# Mutations in a nanobody against molybdopterin synthase

The starting design was a nanobody (VHH) that sat against its target with all three CDR loops and part of its framework. The target was the catalytic subunit of molybdopterin synthase from Planctomycetota.

Target sequence: MNGSAPDSEPSRPQDRIDVAIEPGGLVPSDPATFQREEEAIGGECVFRGRTRPELHPEHGALLALDYESHPTLALQSLRTIATDVVTTFGLTALSIRHASGPVAIGETSVEIVAIAGHRDAAFGGCREAIDRLKRETPIWKRERWTETTTWSDAATPIESPGHEHGENP

Starting nanobody: EVQLQASGGGLVQPGGSLRLSCAASGITVSDYFMSWYRQAPGKQREVVATITIGGTPLYQDSVEGRFTISRDMAKNTVYLQMNSLKPEDTAVYFCNAIKEEDGLLDYWGQGTQVTVSS

Computed backbone of the complex, before any changes:
Amino acid sequence: MNGSAPDSEPSRPQDRIDVAIEPGGLVPSDPATFQREEEAIGGECVFRGRTRPELHPEHGALLALDYESHPTLALQSLRTIATDVVTTFGLTALSIRHASGPVAIGETSVEIVAIAGHRDAAFGGCREAIDRLKRETPIWKRERWTETTTWSDAATPIESPGHEHGENP
Amino acid sequence: EVQLQASGGGLVQPGGSLRLSCAASGITVSDYFMSWYRQAPGKQREVVATITIGGTPLYQDSVEGRFTISRDMAKNTVYLQMNSLKPEDTAVYFCNAIKEEDGLLDYWGQGTQVTVSS
């Protein structure tokens, strides 16, 4: 190779950030995806949100979570979050992946991987990313239960109050 | 009882501007993802813009740079400022409120018609 320059595209912010919305429960990321031979990496923090079993007295057992999103807007939000967090915490890399559609018991709905030179930055970045995702990303879950009636599809009307028979005037 | 009252639609020429309003009662707009959707004749309803609980605006590619979503906490109202309007923006516009908490309740306002034609 000519010694003038190796390919240096990995220094761009987009090359340090990987955001995705994927159908179904997430497969854990390949650890080799985050290795960077030329950078001093001392901390890696991984967060995974998983669907845990639940029992409800009237709805029965939780079967799955269905994640709805506006994919374009959700990716826009994830990219903004990732860019801000990488900059604020000085991360070497940050990956944010979130499931769409059904996620079964025990499957992973969100995975965040934060890579940094030291552990404090990795922990801080990972925590900030998940906290902002919950506030800033238009992704929502619906619960499916064994006994269920779930929320109606296409329900748009003005609700009648179920409040009751208070005293008449 | 939650009500979202959308208004501000009308007939406008290409290149013109309109401002839509969604006045909310029964909820506080900063507790919800507040969105504007539109539905053109014969097409599916699509999201146009969202303002997140944290106040960050998000836009579909086709409207970014032309539309601005905002909220006024004192009036509990969400706005969509639509500039540089094009005929393809012709649709009925709806406001929506949703949050994940407590089983994914969402609320819809009645639509307001926007017509862009010469």

Residues are numbered sequentially along each chain, not by an antibody scheme, and belong to the nanobody unless marked as the target's. Phe33 in CDR1 lay across target residues 135–138 and Trp140, with CDR3 alongside on the target strand at Trp140–Arg142. CDR2 reached from target Glu136 to the target helix carrying Leu73, Gln76 and Ser77, while framework Tyr37 and Val47 met target His70.

All structures were modeled, and the effects on binding are estimates that no experiment has tested. Each mutant was built on and compared with the template, the best design up to that point.

1. Glu100→Tyr put an aromatic ring in place of a CDR3 acid that rested against target Lys141. The mutation was predicted to weaken binding and was dropped. The mutant could not be placed reliably on the target. The ring may have been too bulky for a site that suited a slimmer polar chain.

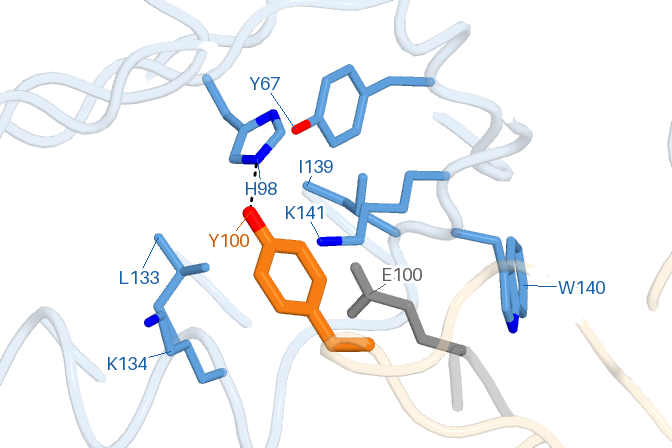
Glu100→Tyr near target Lys134, Trp140 and Lys141, with the old side chain gray, the new one orange and target residues blue. Each close-up shows one of several predicted models, with close polar atoms joined by dashes; some don't hold up in repeat predictions, and the text doesn't count them.

2. Phe33→Pro removed the CDR1 ring that covered target Arg135, Glu136, Thr137, Pro138 and Trp140. This was predicted to weaken binding greatly, so Phe33 stayed. No dependable binding position emerged. Proline probably covered too little of this patch, and its restricted backbone may have distorted the loop.

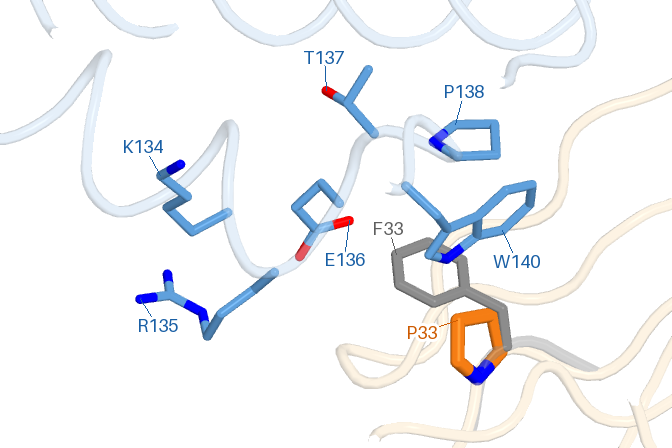
Phe33→Pro, laid onto the template's pose, beside target residues 134–138 and Trp140.

3. Gly103→Phe added a large side chain at a CDR3 position with no steady target contact. Binding was predicted to weaken, and the glycine was retained. The mutant's placement was uncertain. Glycine allows backbone shapes that other residues resist, and the loop may have needed one.

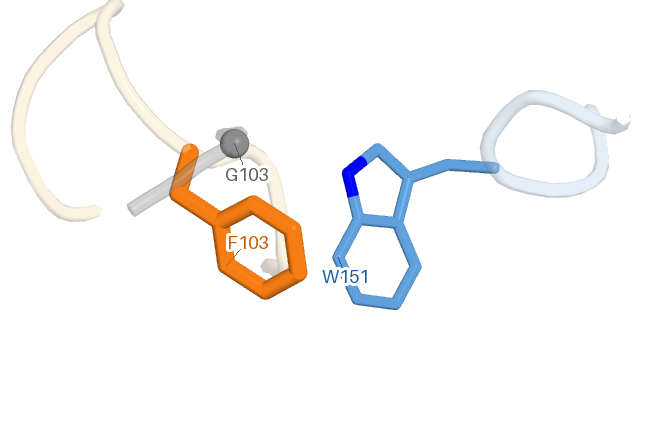
Gly103→Phe, laid onto the template's pose, with target Trp151.

4. Phe33→His, Tyr59→Phe and Leu105→Phe were made together. Phe33 covered the patch around target Pro138, Tyr59 in CDR2 hydrogen-bonded through its backbone to target Gln76, and Leu105 in CDR3 had no lasting contact. The set was predicted to weaken binding severely and was discarded. It gave no well-defined complex. A more polar ring at 33 may have suited the patch poorly, but the three effects could not be separated.

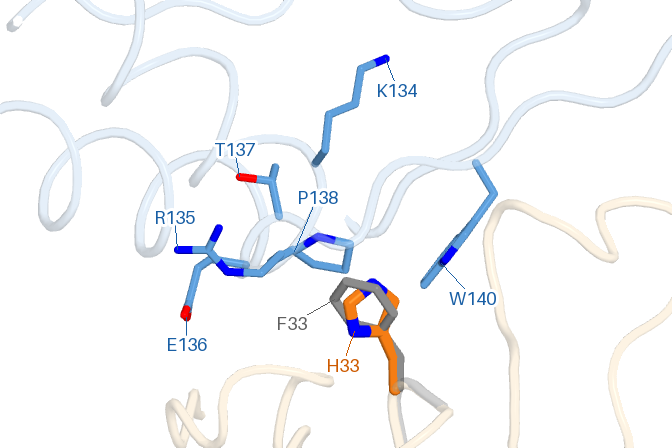
Phe33→His, laid onto the template's pose, beside target residues 134–138 and Trp140.

5. Thr56→Ala trimmed a CDR2 residue that had no consistent contact with the target. Small as it was, the change was predicted to weaken binding greatly, and it was not kept. The model found no reliable pose, and the contacts did not explain the loss.

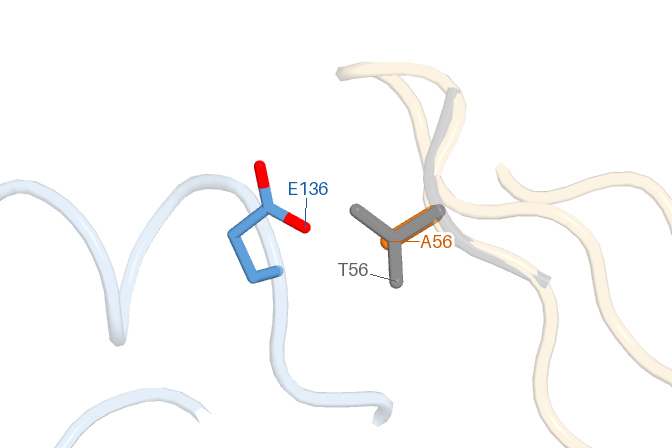
Thr56→Ala, laid onto the template's pose, with target Glu136.

6. Thr52→Lys placed a long, positive side chain where CDR2 leaned on target Glu136. Despite the opposite charges, it was predicted to weaken binding sharply, and Thr52 remained. The mutant had no clear docking position. There may have been room for only a short side chain.

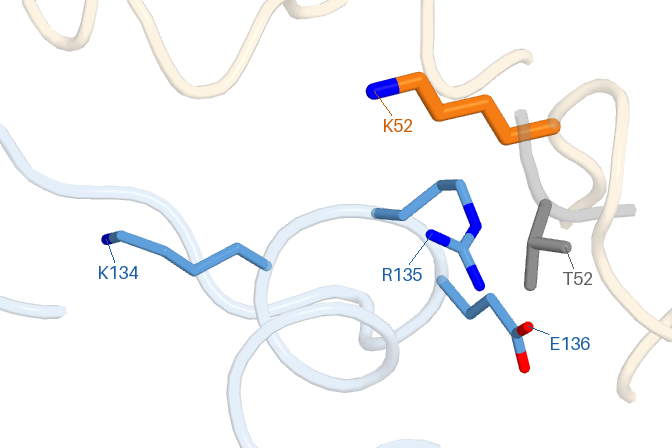
Thr52→Lys beside target Lys134, Arg135 and Glu136.

7. Thr50→Val exchanged a hydroxyl for a methyl on a CDR2 residue that only grazed target Leu73. This was predicted to strengthen binding, and the mutant became the template. The nanobody shifted, and Val50 packed against target Leu73. Valine has nearly threonine's shape, so the gain probably came from offering the leucine a wholly nonpolar neighbor.

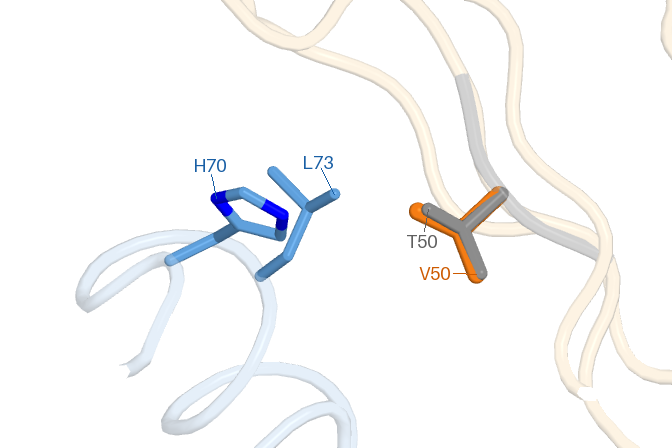
Thr50→Val with target His70 and Leu73, the old nanobody laid onto the new pose.

8. Glu100→Gln neutralized a residue that lay against target Lys141 and, in the new template, formed a salt bridge with target Lys134. Binding was predicted to strengthen, so Gln100 was carried forward with Val50. The pose moved again, and Gln100 kept the contact with target Lys141 while hydrogen-bonding to its backbone. An amide can both donate and accept hydrogen bonds, which may have been worth more beside this strand than the salt bridge.

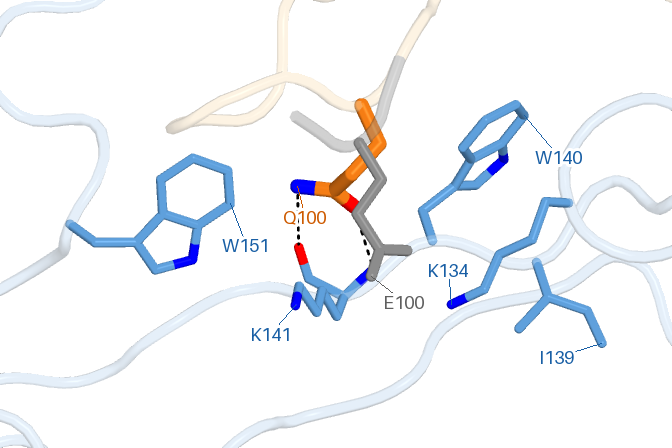
Glu100→Gln among target Lys134, Ile139, Trp140 and Lys141.

9. Phe33→Tyr, Ile98→Phe and Leu104→Tyr enlarged one CDR1 and two CDR3 residues, all touching target Trp140. Together they were predicted to weaken binding greatly, and none was kept. No trustworthy pose was found. Crowding around the tryptophan was a plausible cause, though no single mutation could be blamed.

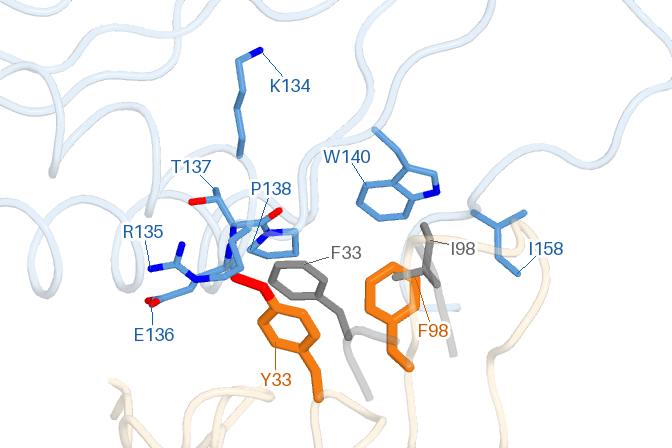
Phe33→Tyr and Ile98→Phe near target residues 134–138 and Trp140.

10. This mutant combined Thr52→Trp, Ile53→Asp and Leu104→Tyr. The old residues respectively met target Glu136, brushed target Arg135 and lay on target Trp140. Binding was predicted to weaken drastically, leaving the template unchanged. The complex was poorly defined. Bulk at 52 would fit the earlier lysine result, but Leu104→Tyr was also shared with the previous mutant, so the cause stayed open.

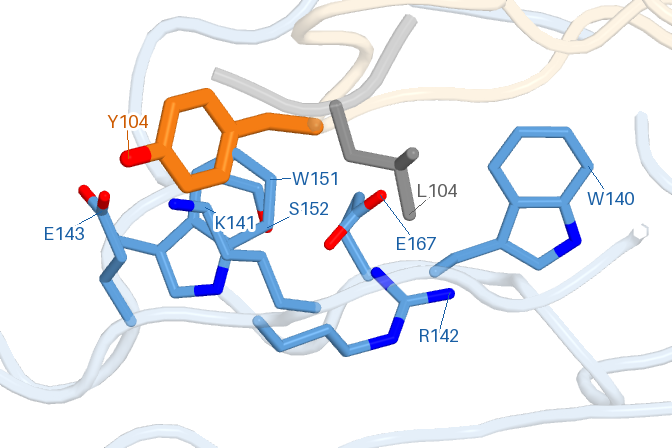
Leu104→Tyr, laid onto the template's pose, near target residues 140–143 and Trp151.

11. Tyr59→Ile replaced the CDR2 residue whose backbone hydrogen-bonded to target Gln76. It was predicted to weaken binding and was set aside. In a shifted pose, Ile59 only skimmed target Leu73 and Gln76, and Gln100 lost its packing against target Lys141. A side chain branched so near the backbone may have disturbed the hydrogen bond and tilted the nanobody.

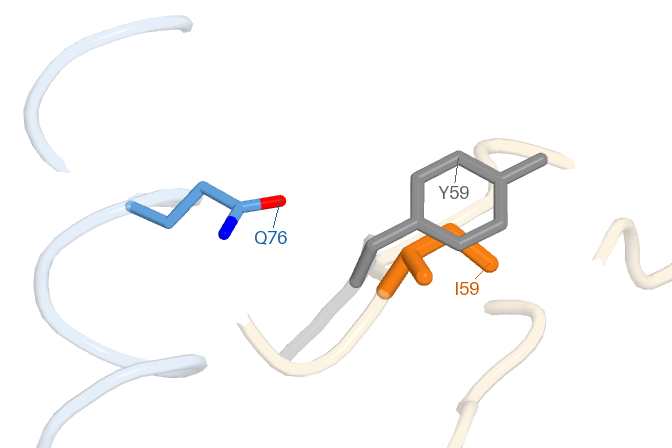
Tyr59→Ile beside target Gln76.

12. Phe33→Leu, Thr56→Asn and Leu104→Ala changed one residue in each CDR. Phe33 spanned target residues 135–138 and Trp140, Thr56 now lightly touched target Glu136, and Leu104 rested on target Trp140. The combination was predicted to strengthen binding, and all three joined the template. As the nanobody resettled, Leu33 packed against target Pro138 and Trp140, Asn56 lay against target Glu136 and hydrogen-bonded to its backbone, and Ala104 just reached target Lys141 and Arg142. Thr52 gained a hydrogen bond to the backbone of target Arg135 and contact with target Thr137, while Ile53 closed in on target Arg135. The Gln100 side chain lost its hold on target Lys141. Smaller side chains may have let CDR2 approach the target backbone, but the credit belonged to the set as a whole.

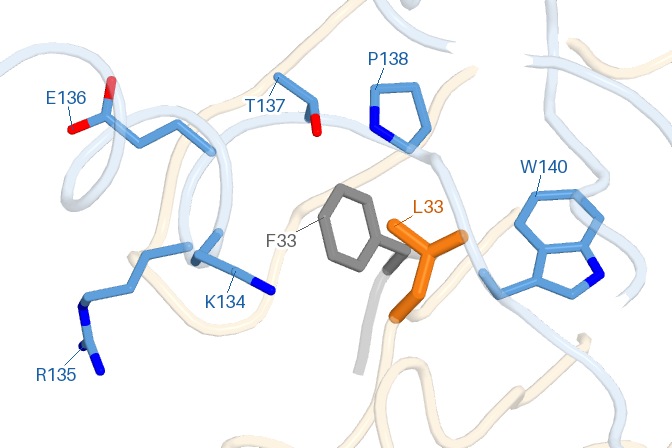
Phe33→Leu beside target residues 134–138 and Trp140.

13. Gly103→Trp altered a glycine that by now shared a backbone-to-backbone hydrogen bond with target Lys141. The mutation was predicted to weaken binding, so Gly103 stayed. The pose shifted, that bond disappeared, and Trp103 made only glancing contact with target His59 and Glu143. As with phenylalanine, a large residue probably interfered with the loop's preferred shape.

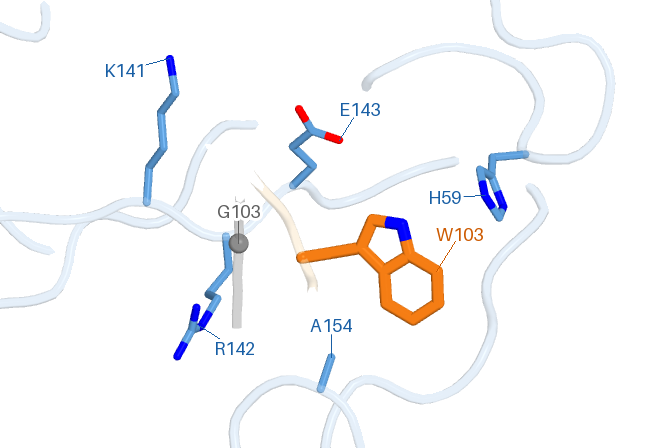
Gly103→Trp near target His59, Lys141, Arg142 and Glu143.

14. Ser35→Gly removed a small CDR1 side chain at the fringe of target His70. Binding was predicted to stay about the same, and the template kept its serine. Gly35 made no steady contact, suggesting that the original touch contributed little.

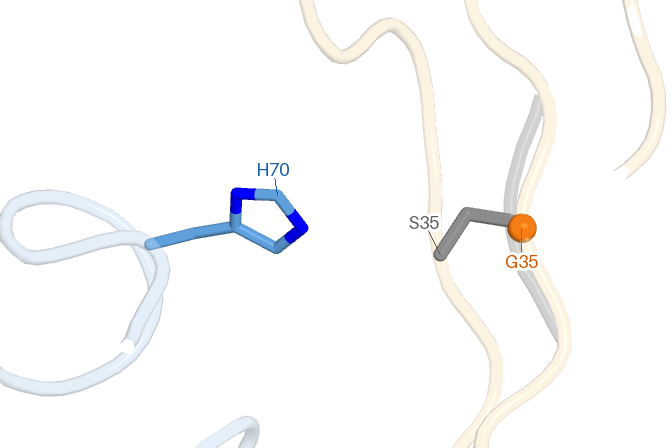
Ser35→Gly beside target His70.

15. Thr52→Tyr replaced a residue that hydrogen-bonded to the backbone of target Arg135 and nestled against target Glu136 and Thr137. It was predicted to weaken binding greatly and was rejected. The mutant could not be positioned with confidence. As with lysine and the tryptophan-containing mutant, the likeliest reading was that a large side chain did not fit here.

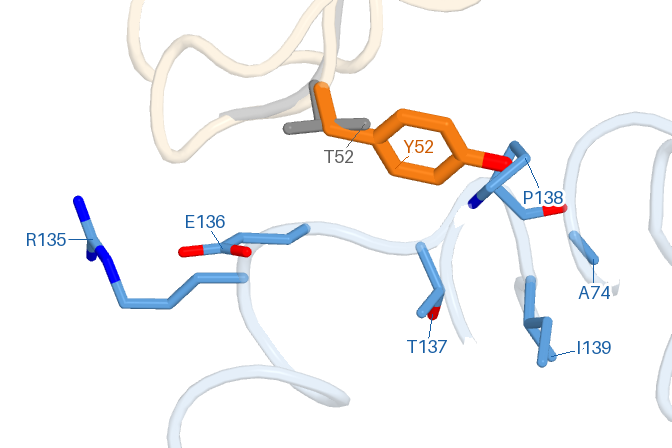
Thr52→Tyr, laid onto the template's pose, near target residues 135–139.

16. Leu58→Tyr changed the CDR2 residue seated among target Leu73, Gln76, Ser77 and Pro138. Predicted binding weakened sharply, and Leu58 was retained. Tyr58 kept only target Leu73 and Ser77. The displaced nanobody also lost hydrogen bonds from Asn56 to target Glu136 and from Gln100 and Gly103 to target Lys141. The longer, flat ring probably fitted poorly and pushed distant contacts out of register.

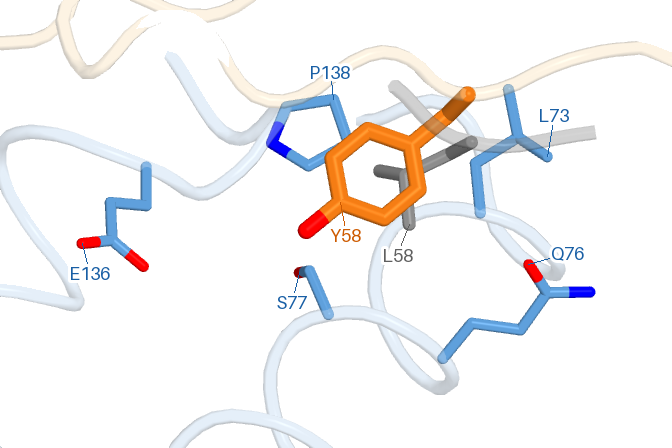
Leu58→Tyr among target Leu73, Gln76, Ser77, Glu136 and Pro138.

17. Gly54→Glu introduced an acid where the CDR2 backbone hydrogen-bonded to the backbone of target Arg135. This was predicted to weaken binding severely and was not adopted. No convincing pose resulted. The turn may have depended on glycine's flexibility more than it could gain from a charge near the arginine.

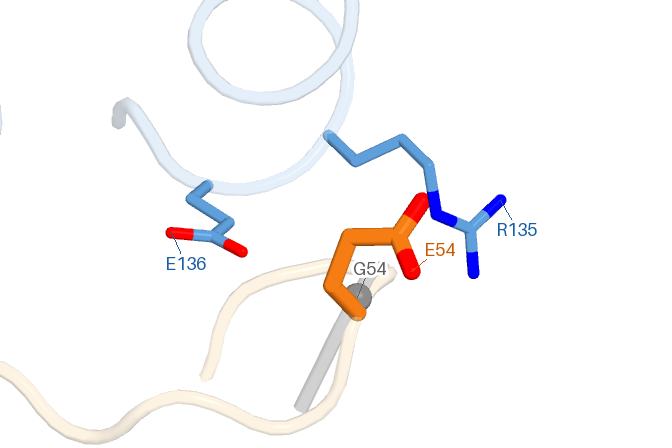
Gly54→Glu, laid onto the template's pose, with target Arg135 and Glu136.

The best design was mutant 12, carrying Phe33→Leu, Thr50→Val, Thr56→Asn, Glu100→Gln and Leu104→Ala. It was predicted to bind far more strongly than the starting design, and its interface was modeled with confidence.

Final nanobody: EVQLQASGGGLVQPGGSLRLSCAASGITVSDYLMSWYRQAPGKQREVVAVITIGGNPLYQDSVEGRFTISRDMAKNTVYLQMNSLKPEDTAVYFCNAIKQEDGALDYWGQGTQVTVSS

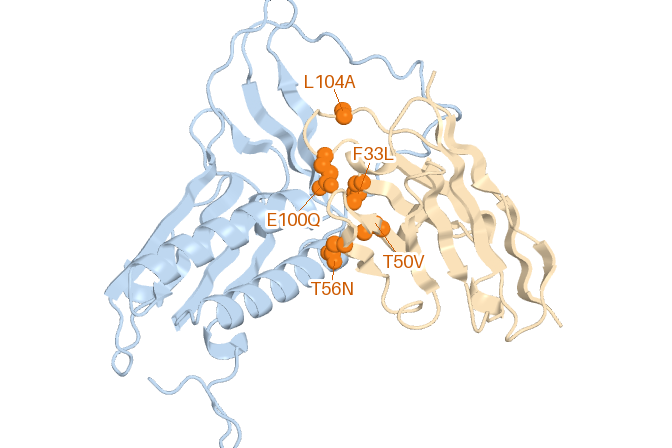
The final complex, with the target pale blue, the nanobody pale orange and side chains that differ from the start as orange spheres.

Overall, the predictions favored moderately sized nonpolar side chains on the target's hydrophobic surface: Leu33 on target Pro138 and Trp140, Ile98 on target Trp140, Val47 and Val50 on target Leu73, and Leu58 between that helix and target Pro138. Tyr37 hydrogen-bonded to target His70, although it, Val47 and Ile98 were never tested individually.

Around this core, they favored hydrogen bonds to the target's backbone, made by neutral polar residues and glycines. Thr52, Gly54 and Asn56 engaged target Arg135 and Glu136. The Gln100 side chain reached target Thr137 and Ile139, and the backbones of Gln100 and Gly103 paired with target Lys141.

The predictions argued against large side chains at 52, replacing the glycines at 54 and 103, tyrosine at 58 or 100, proline at 33, alanine at 56, isoleucine at 59, and enlarging several residues around target Trp140 at once. In these models, a close fit to the target's backbone appeared to count for more than added bulk or complementary charge.